The target was a DUF1653 domain-containing protein: MELQRGIYQHYKGKLYQVLHVATHSETEEKLVVYQCLYGDYSIWVRPLSMFTESINTSDDREVERFKLVQAL

The starting antibody Fv, numbered sequentially along each chain, was: VH: QVQLQESGPGLVKPSETLSLTCTVSGFSLKSNLLHWVRQAPGKGLEWLGVIDYEGEKFYNTPFTSRLTISVDTSKNQFSLKLSSVTAADTAVYYCAREENYGIDHWGQGTLVTVSS VL: EIVLTQSPDFQSVTPKEKVTITCRASQSVANDLHWYQQKPDQSPKLLIKHASTLASGIPSRFSGSGSGTDFTLTINSLEAEDAATYYCQQDDSEMETFGQGTKLEIK

Modelled complex:
Amino acid sequence: MELQRGIYQHYKGKLYQVLHVATHSETEEKLVVYQCLYGDYSIWVRPLSMFTESINTSDDREVERFKLVQAL
Amino acid sequence: QVQLQESGPGLVKPSETLSLTCTVSGFSLKSNLLHWVRQAPGKGLEWLGVIDYEGEKFYNTPFTSRLTISVDTSKNQFSLKLSSVTAADTAVYYCAREENYGIDHWGQGTLVTVSS
Amino acid sequence: EIVLTQSPDFQSVTPKEKVTITCRASQSVANDLHWYQQKPDQSPKLLIKHASTLASGIPSRFSGSGSGTDFTLTINSLEAEDAATYYCQQDDSEMETFGQGTKLEIK
């Protein structure tokens, strides 16, 4: 149920820090609160299901969209 | 000095395979992404795919059955193969590098014409 | 597929004017939106990364703003050398896309 906090690497190499998992007060959807570790270092949310999903590469390999690289 | 250079035949017959090589220098292949992007004459940019040093790759959906991107680390080269070409595949083909974020270095591009 | 729609497709502009180009994504791309400049017969050149960060060596008259679905490239005081085609690009999804391009010409 709870996503490990820490540094995640997007499958194309970008780094993000997961800060919290929040609950949307109206829909009760779980949202991952994360910070870009590049650019303006902005903070964003993404549905937990979309953050934790796997994607398929063109060679039919399955990779994690965001992979934990360091727990904090 | 980061450099990327495309090479390969400028003319390919319909139904054959377009094959290009990108030779790179001035950066480590580790932690870098190599993109292939094309541009038909007078048209916009079209992303084809990306590959990393370890061979992980992602292709633009319409090309998944025809496109192969590969890496040869011993030669500092990345390759593009596009099978069953038609006149619609006539374009300038670019290889390009993404070190962290954004495609920050581009080759000169090479025109490939598909014609009988 | 995430579609990026640029506006306008074409703009004839006067030197020293402020120019604004927009890019609208069909779904949120967070700040994973980059801008490229392509002069005639040249390779594209990275201009803005992450919606708002100037790439190395890019003049400060260029700026980017926006997040999510609506993004803007601004040229505060246009110079003749800025005549080019500008593309936005998203790399938020595994299938990256470019906008259709915006061509700027000098009046």

All structures and effects on binding here are a prediction model's presumably sensible guesses, not measurements.

The first mutant combined heavy F58->N, light H50->V and light S93->V, and scored below the starting design. Neither could be placed reliably on the target, so no contacts explained the difference. The start remained the reference, the best design so far and the parent of the next mutant.

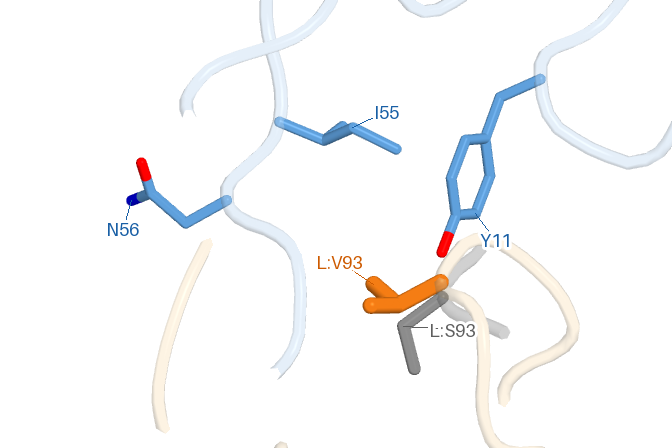
Light S93->V is shown near target Y11, I55 and N56, with the old binder laid onto the new pose, the old side chain gray, the new one orange and target residues blue. These views use one predicted model apiece and draw its polar contacts as dashes; the description keeps to bonds found in a majority of the models.

Heavy E56->D with heavy Y101->F scored about level with the reference. The binding mode was still uncertain, leaving no structural reading of the shorter acid or the missing hydroxyl, and neither replacement was kept.

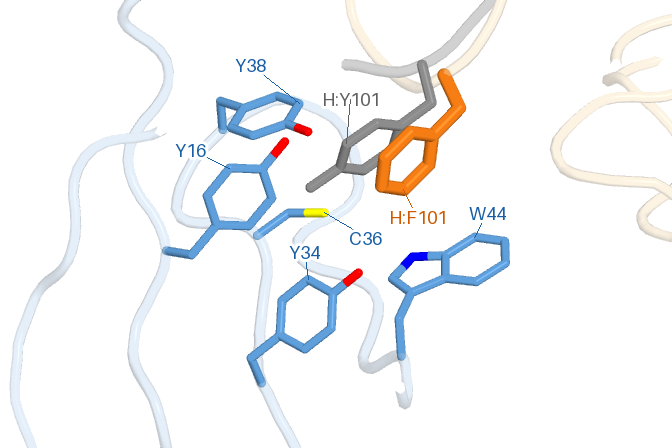
Heavy Y101->F appears with target Y16, Y34, C36, Y38 and W44, the old binder overlaid on the new pose.

Heavy D52->T, heavy E99->G and light A30->L together were computed to be highly favorable. A well-defined pose emerged: heavy T52 in CDR-H2 rested against target K12, the backbone of heavy G99 in CDR-H3 hydrogen-bonded to target K14, and light L30 in CDR-L1 lay against target R46 and M50. Leucine plausibly reached nonpolar surface that alanine could not, while glycine may have let the loop approach closely, though their contributions could not be separated. This mutant became the reference.

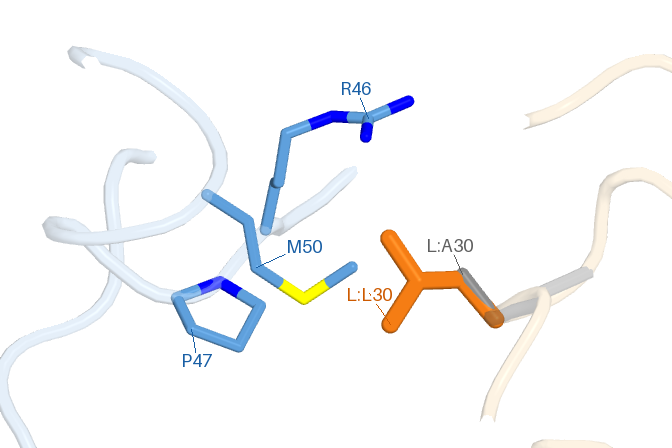
Light A30->L is drawn beside target R46, P47 and M50, with the old binder superposed on the new pose.

A mutant carrying heavy G99->D, heavy Y101->Q, light D32->Y and light H50->W was far inferior by the score. Both CDR-H3 positions disengaged, giving up hydrogen bonds to target K14, S42 and W44. Light Y32 exchanged a salt bridge with target R46 for a hydrogen bond to target Y16, and light W50 in CDR-L2 met target K14 and Y38 where histidine had met W44. The pose moved, perhaps to accommodate the larger rings, and the reference stood.

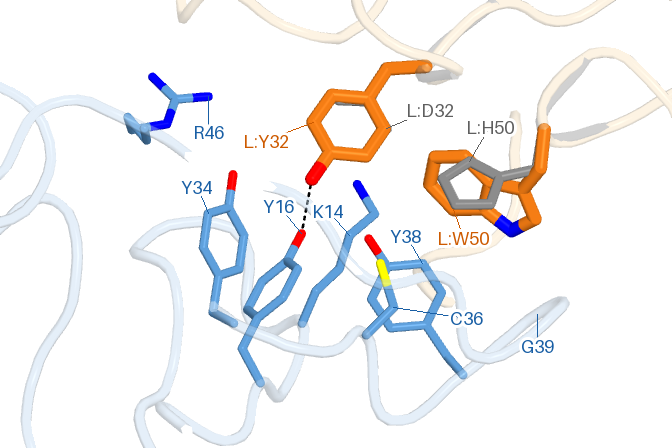
Light D32->Y and light H50->W are shown among target K14, Y16, Y38 and R46, with the old binder laid onto the new pose.

Heavy Y53->W, F58->K, E98->R and N100->F scored far below the reference and were dropped. No reliable pose remained. Previously, heavy Y53 had lain along target K12 to K14, heavy F58 had covered target Y11, I55 and T57, and heavy N100 had contacted target K14 and Y38. Heavy E98 had formed salt bridges with target K12 and K14, so an arginine facing those lysines was a likely liability, as was a lysine on the largely nonpolar patch.

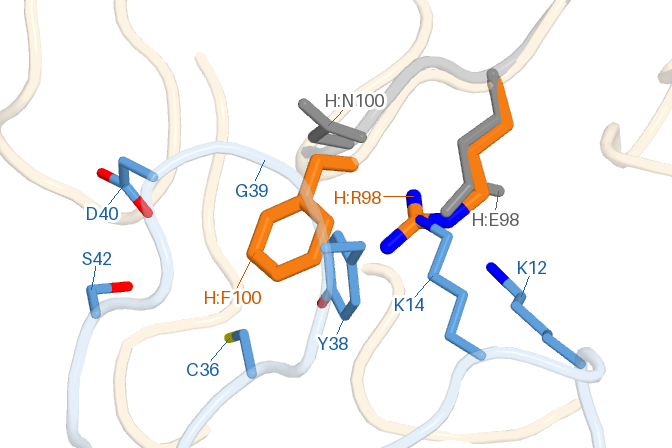
Heavy N100->F and E98->R appear near target K12, K14 and Y38, with the mutant laid onto the earlier pose.

The combination of heavy Y53->L, heavy Y101->G and light M95->V was computed to be strongly unfavorable. Heavy L53 preserved the main-chain hydrogen bond to target K12, but its packing shrank to target G13. Heavy G101 lost the tyrosine's hydrogen bonds to target S42 and W44, and neighboring heavy N100 let go of target K14, suggesting that glycine had loosened CDR-H3. Light position 95 made no consistent contact before or after. Nothing was carried forward.

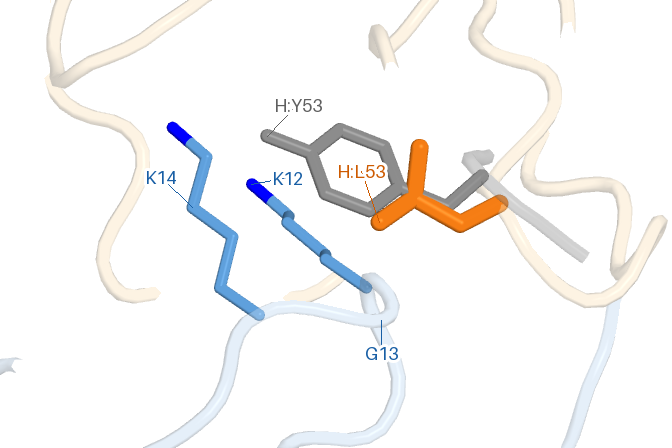
Heavy Y53->L is shown against target K12, G13 and K14.

Pairing heavy Y53->F with heavy N100->I gave a mutant inferior by the score. Heavy I100 reproduced the asparagine's contacts with target K14 and Y38. Heavy F53 still leaned on target K12 and G13, but lacked the main-chain bond to K12 and the contact with K14. Hydrogen bonds from heavy K57 to target S58 and heavy Y101 to target S42 also disappeared. These scattered losses may have added up, and the reference was retained.

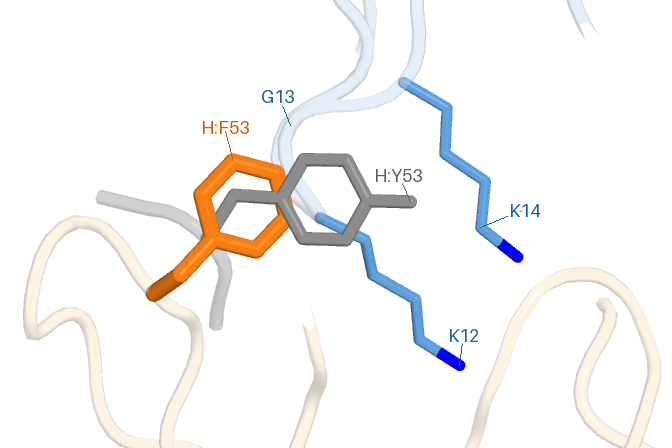
Heavy Y53->F is drawn alongside target K12, G13 and K14.

With heavy E56->N and light H50->F, the design scored far below the reference. In CDR-H2, heavy N56 touched target T57 but offered target R61 only a hydrogen bond in place of a salt bridge. Light F50 sat against target Y38 and G39 instead of W44. The binder shifted, and heavy T52 and Y53 lost their hold on target K12. Either the lost charge or the less polar ring could have started this, and both were discarded.

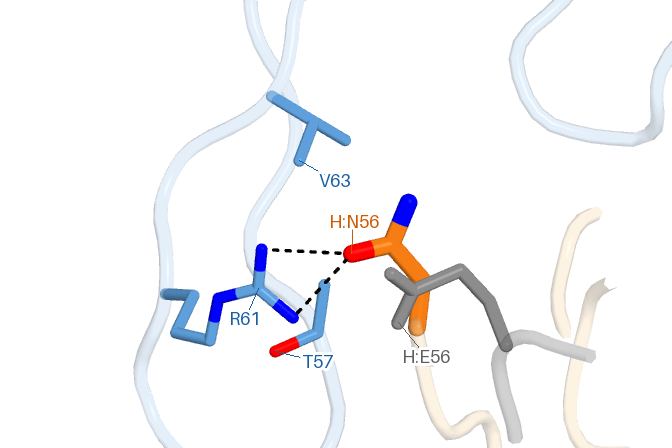
Heavy E56->N appears with target T57, R61 and V63.

Heavy L33->F, heavy E98->Q and light S28->R were computed to be very unfavorable. Heavy F33 in CDR-H1 stayed against target K12, but neutral heavy Q98 replaced the salt bridges to target K12 and K14 with a hydrogen bond to the K12 backbone. Light R28 lost the serine's faint contact with target M50. The pose again shifted, consistent with the glutamate anchoring the lysines, although the bulkier phenylalanine could also have contributed. The reference was unchanged.

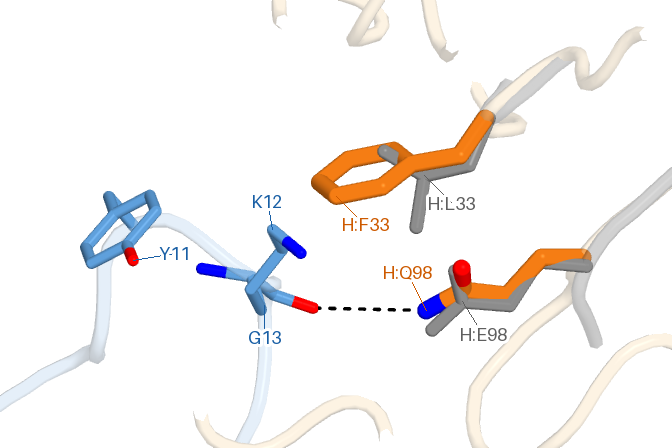
Heavy L33->F and E98->Q are shown by target Y11, K12 and G13, with the old binder overlaid on the new pose.

Heavy Y53->L with light D92->E was superior by the score and became the reference. This time heavy L53 kept both the main-chain bond and the packing along target K12 to K14, so an aromatic ring appeared dispensable there. Light E92 in CDR-L3 retained the salt bridge to target R46 and the backbone bond to target R65, despite approaching the like-charged target E53. Heavy E54 gained packing against target Q9, while heavy K57 lost its bond to target S58. These modest changes did not clearly explain the gain.

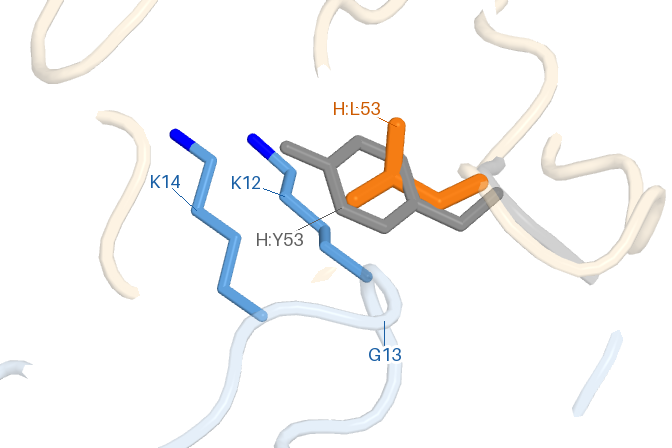
Heavy Y53->L is seen next to target K12, G13 and K14.

The mutant with heavy Y59->H, light S93->T and light E96->D scored below the new reference and was set aside. Heavy H59 held target S58 as tyrosine had, through packing and a backbone hydrogen bond, and light T93 only grazed the target. The clearest change was in CDR-L3, where light D96 lost the salt bridge to target K12. Aspartate has glutamate's charge but is a methylene shorter, and probably could not reach.

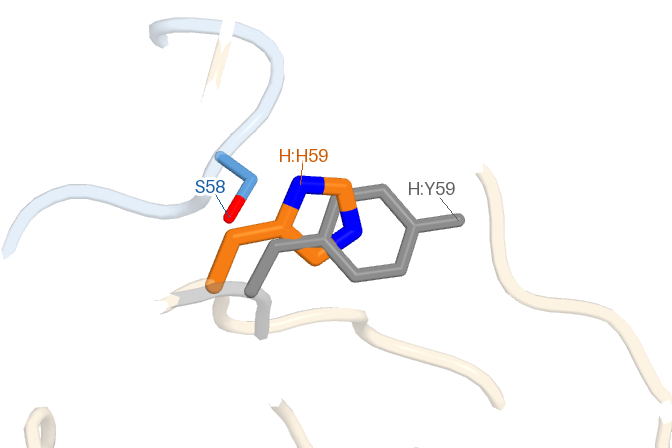
Heavy Y59->H is drawn with target S58.

Heavy T52->E plus light E96->W proved far inferior by the score. Heavy E52 formed a salt bridge with target K12 where threonine had simply packed, while light W96 gave up its own bridge and hardly met that lysine. The pose moved, and heavy L53 lost its contacts with target K12 and G13. An acid supplied from another position apparently could not compensate, at least alongside the bulky tryptophan. Neither replacement was adopted.

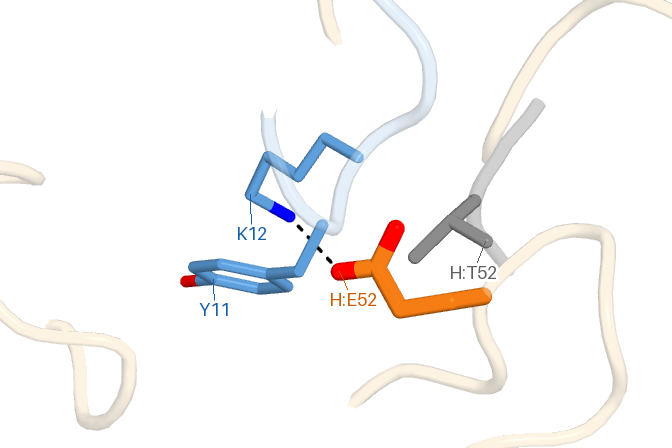
Heavy T52->E appears beside target Y11 and K12.

Heavy L33->I, F58->Y, N100->D and Y101->F were computed to be favorable, and all entered the reference. Heavy I33 reached target K14 as well as K12, and heavy Y58 kept a ring over target Y11, I55 and T57. Heavy D100 preserved the contacts with target K14 and Y38 while adding negative charge near the lysines, which may have helped. Heavy F101 lost the hydrogen bond to target S42 and only brushed the surface around target Y38 and W44. No single replacement could be credited.

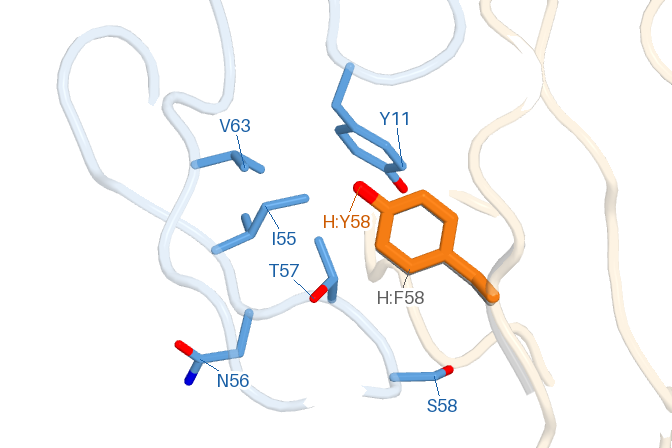
Heavy F58->Y is shown with target Y11, I55, T57 and their neighbors.

Heavy L53->K with heavy Y58->F left the score essentially unchanged, so the reference stayed. Heavy K53 maintained the main-chain bond and lay on target K12 and G13, though no longer K14. Heavy F58 covered the same patch as tyrosine, suggesting that the ring mattered more than its hydroxyl.

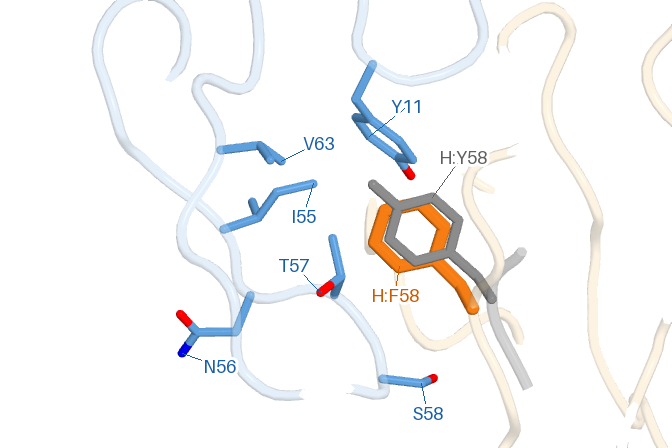
Heavy Y58->F is drawn among target Y11, I55, T57 and nearby residues.

Light L30->M, S93->T and E96->D together scored below the reference and were not kept. Light M30 added target P47 to the leucine's contacts, and light T93 gained a backbone hydrogen bond to target Y11. However, light D96 again failed to bridge to target K12, and light E94 lost its salt bridge with target R65. The lost ion pairs may have outweighed the new contacts.

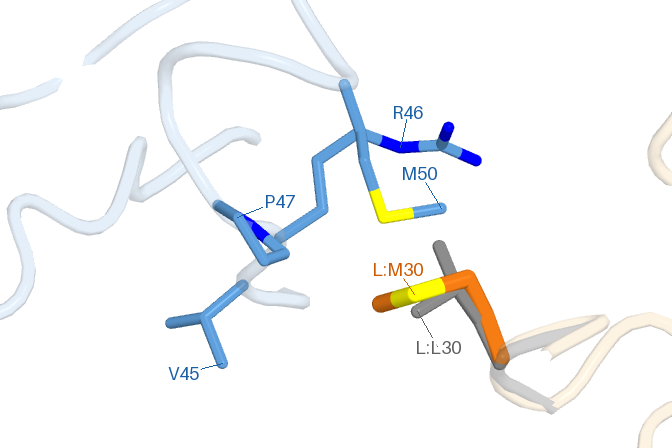
Light L30->M appears against target V45, R46, P47 and M50.

Heavy I33->L, heavy G99->Y and light S28->Y were computed to be unfavorable, leaving the reference in place. Light Y28 made fuller contact with target M50 than serine had, and heavy Y99 kept the backbone bond to target K14. But heavy L33 no longer reached that lysine, and target K12 lost its salt bridge with heavy E98 and its packing with heavy L53. A large side chain in place of glycine may have disturbed the fit around the lysines.

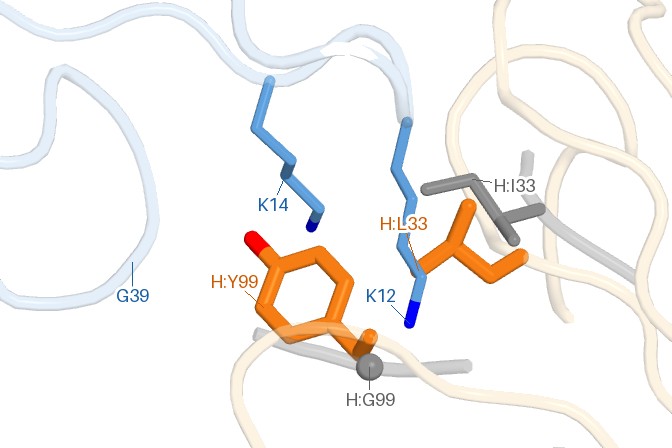
Heavy I33->L and G99->Y are shown near target K12, K14 and G39.

The best design overall therefore carried heavy L33->I, D52->T, Y53->L, F58->Y, E99->G, N100->D and Y101->F, with light A30->L and D92->E. It scored far above the start and had a confidently predicted interface.

Its sequence was: VH: QVQLQESGPGLVKPSETLSLTCTVSGFSLKSNILHWVRQAPGKGLEWLGVITLEGEKYYNTPFTSRLTISVDTSKNQFSLKLSSVTAADTAVYYCAREGDFGIDHWGQGTLVTVSS VL: EIVLTQSPDFQSVTPKEKVTITCRASQSVLNDLHWYQQKPDQSPKLLIKHASTLASGIPSRFSGSGSGTDFTLTINSLEAEDAATYYCQQDESEMETFGQGTKLEIK

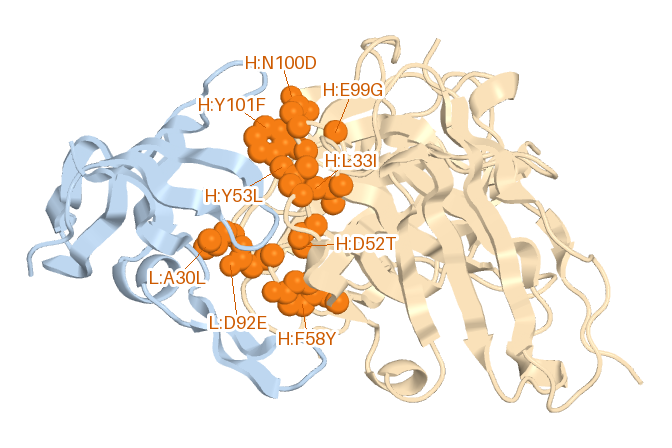
The whole final complex is shown with the target pale blue, the binder pale orange and the side chains that differ from the start as orange spheres.

Above all, the predictions favored a binder that surrounded target K12 and K14. Glutamates at heavy 98 and light 96 supplied the salt bridges, heavy I33, T52 and L53 provided compact packing, and the backbones of heavy 53, 99 and 100 made hydrogen bonds. Around this center, the favored designs paired acids with arginines: heavy E56 with target R61, light D32 and E92 with target R46, and light E94 with target R65. They also placed phenylalanine or tyrosine at heavy 58 over target Y11, I55 and T57, leucine at light 30 against target R46 and M50, and histidine at light 50 against target W44.

The predictions disfavored mutants that neutralized or reversed these acids, shortened light E96, put larger aromatics at light 50, replaced heavy G99 or removed the ring at heavy 101. More negative charge was not automatically better, since mutants returning an acid to heavy 52 or 99 scored far below their references. Because every mutant combined replacements, each of these preferences remained an inference about individual positions.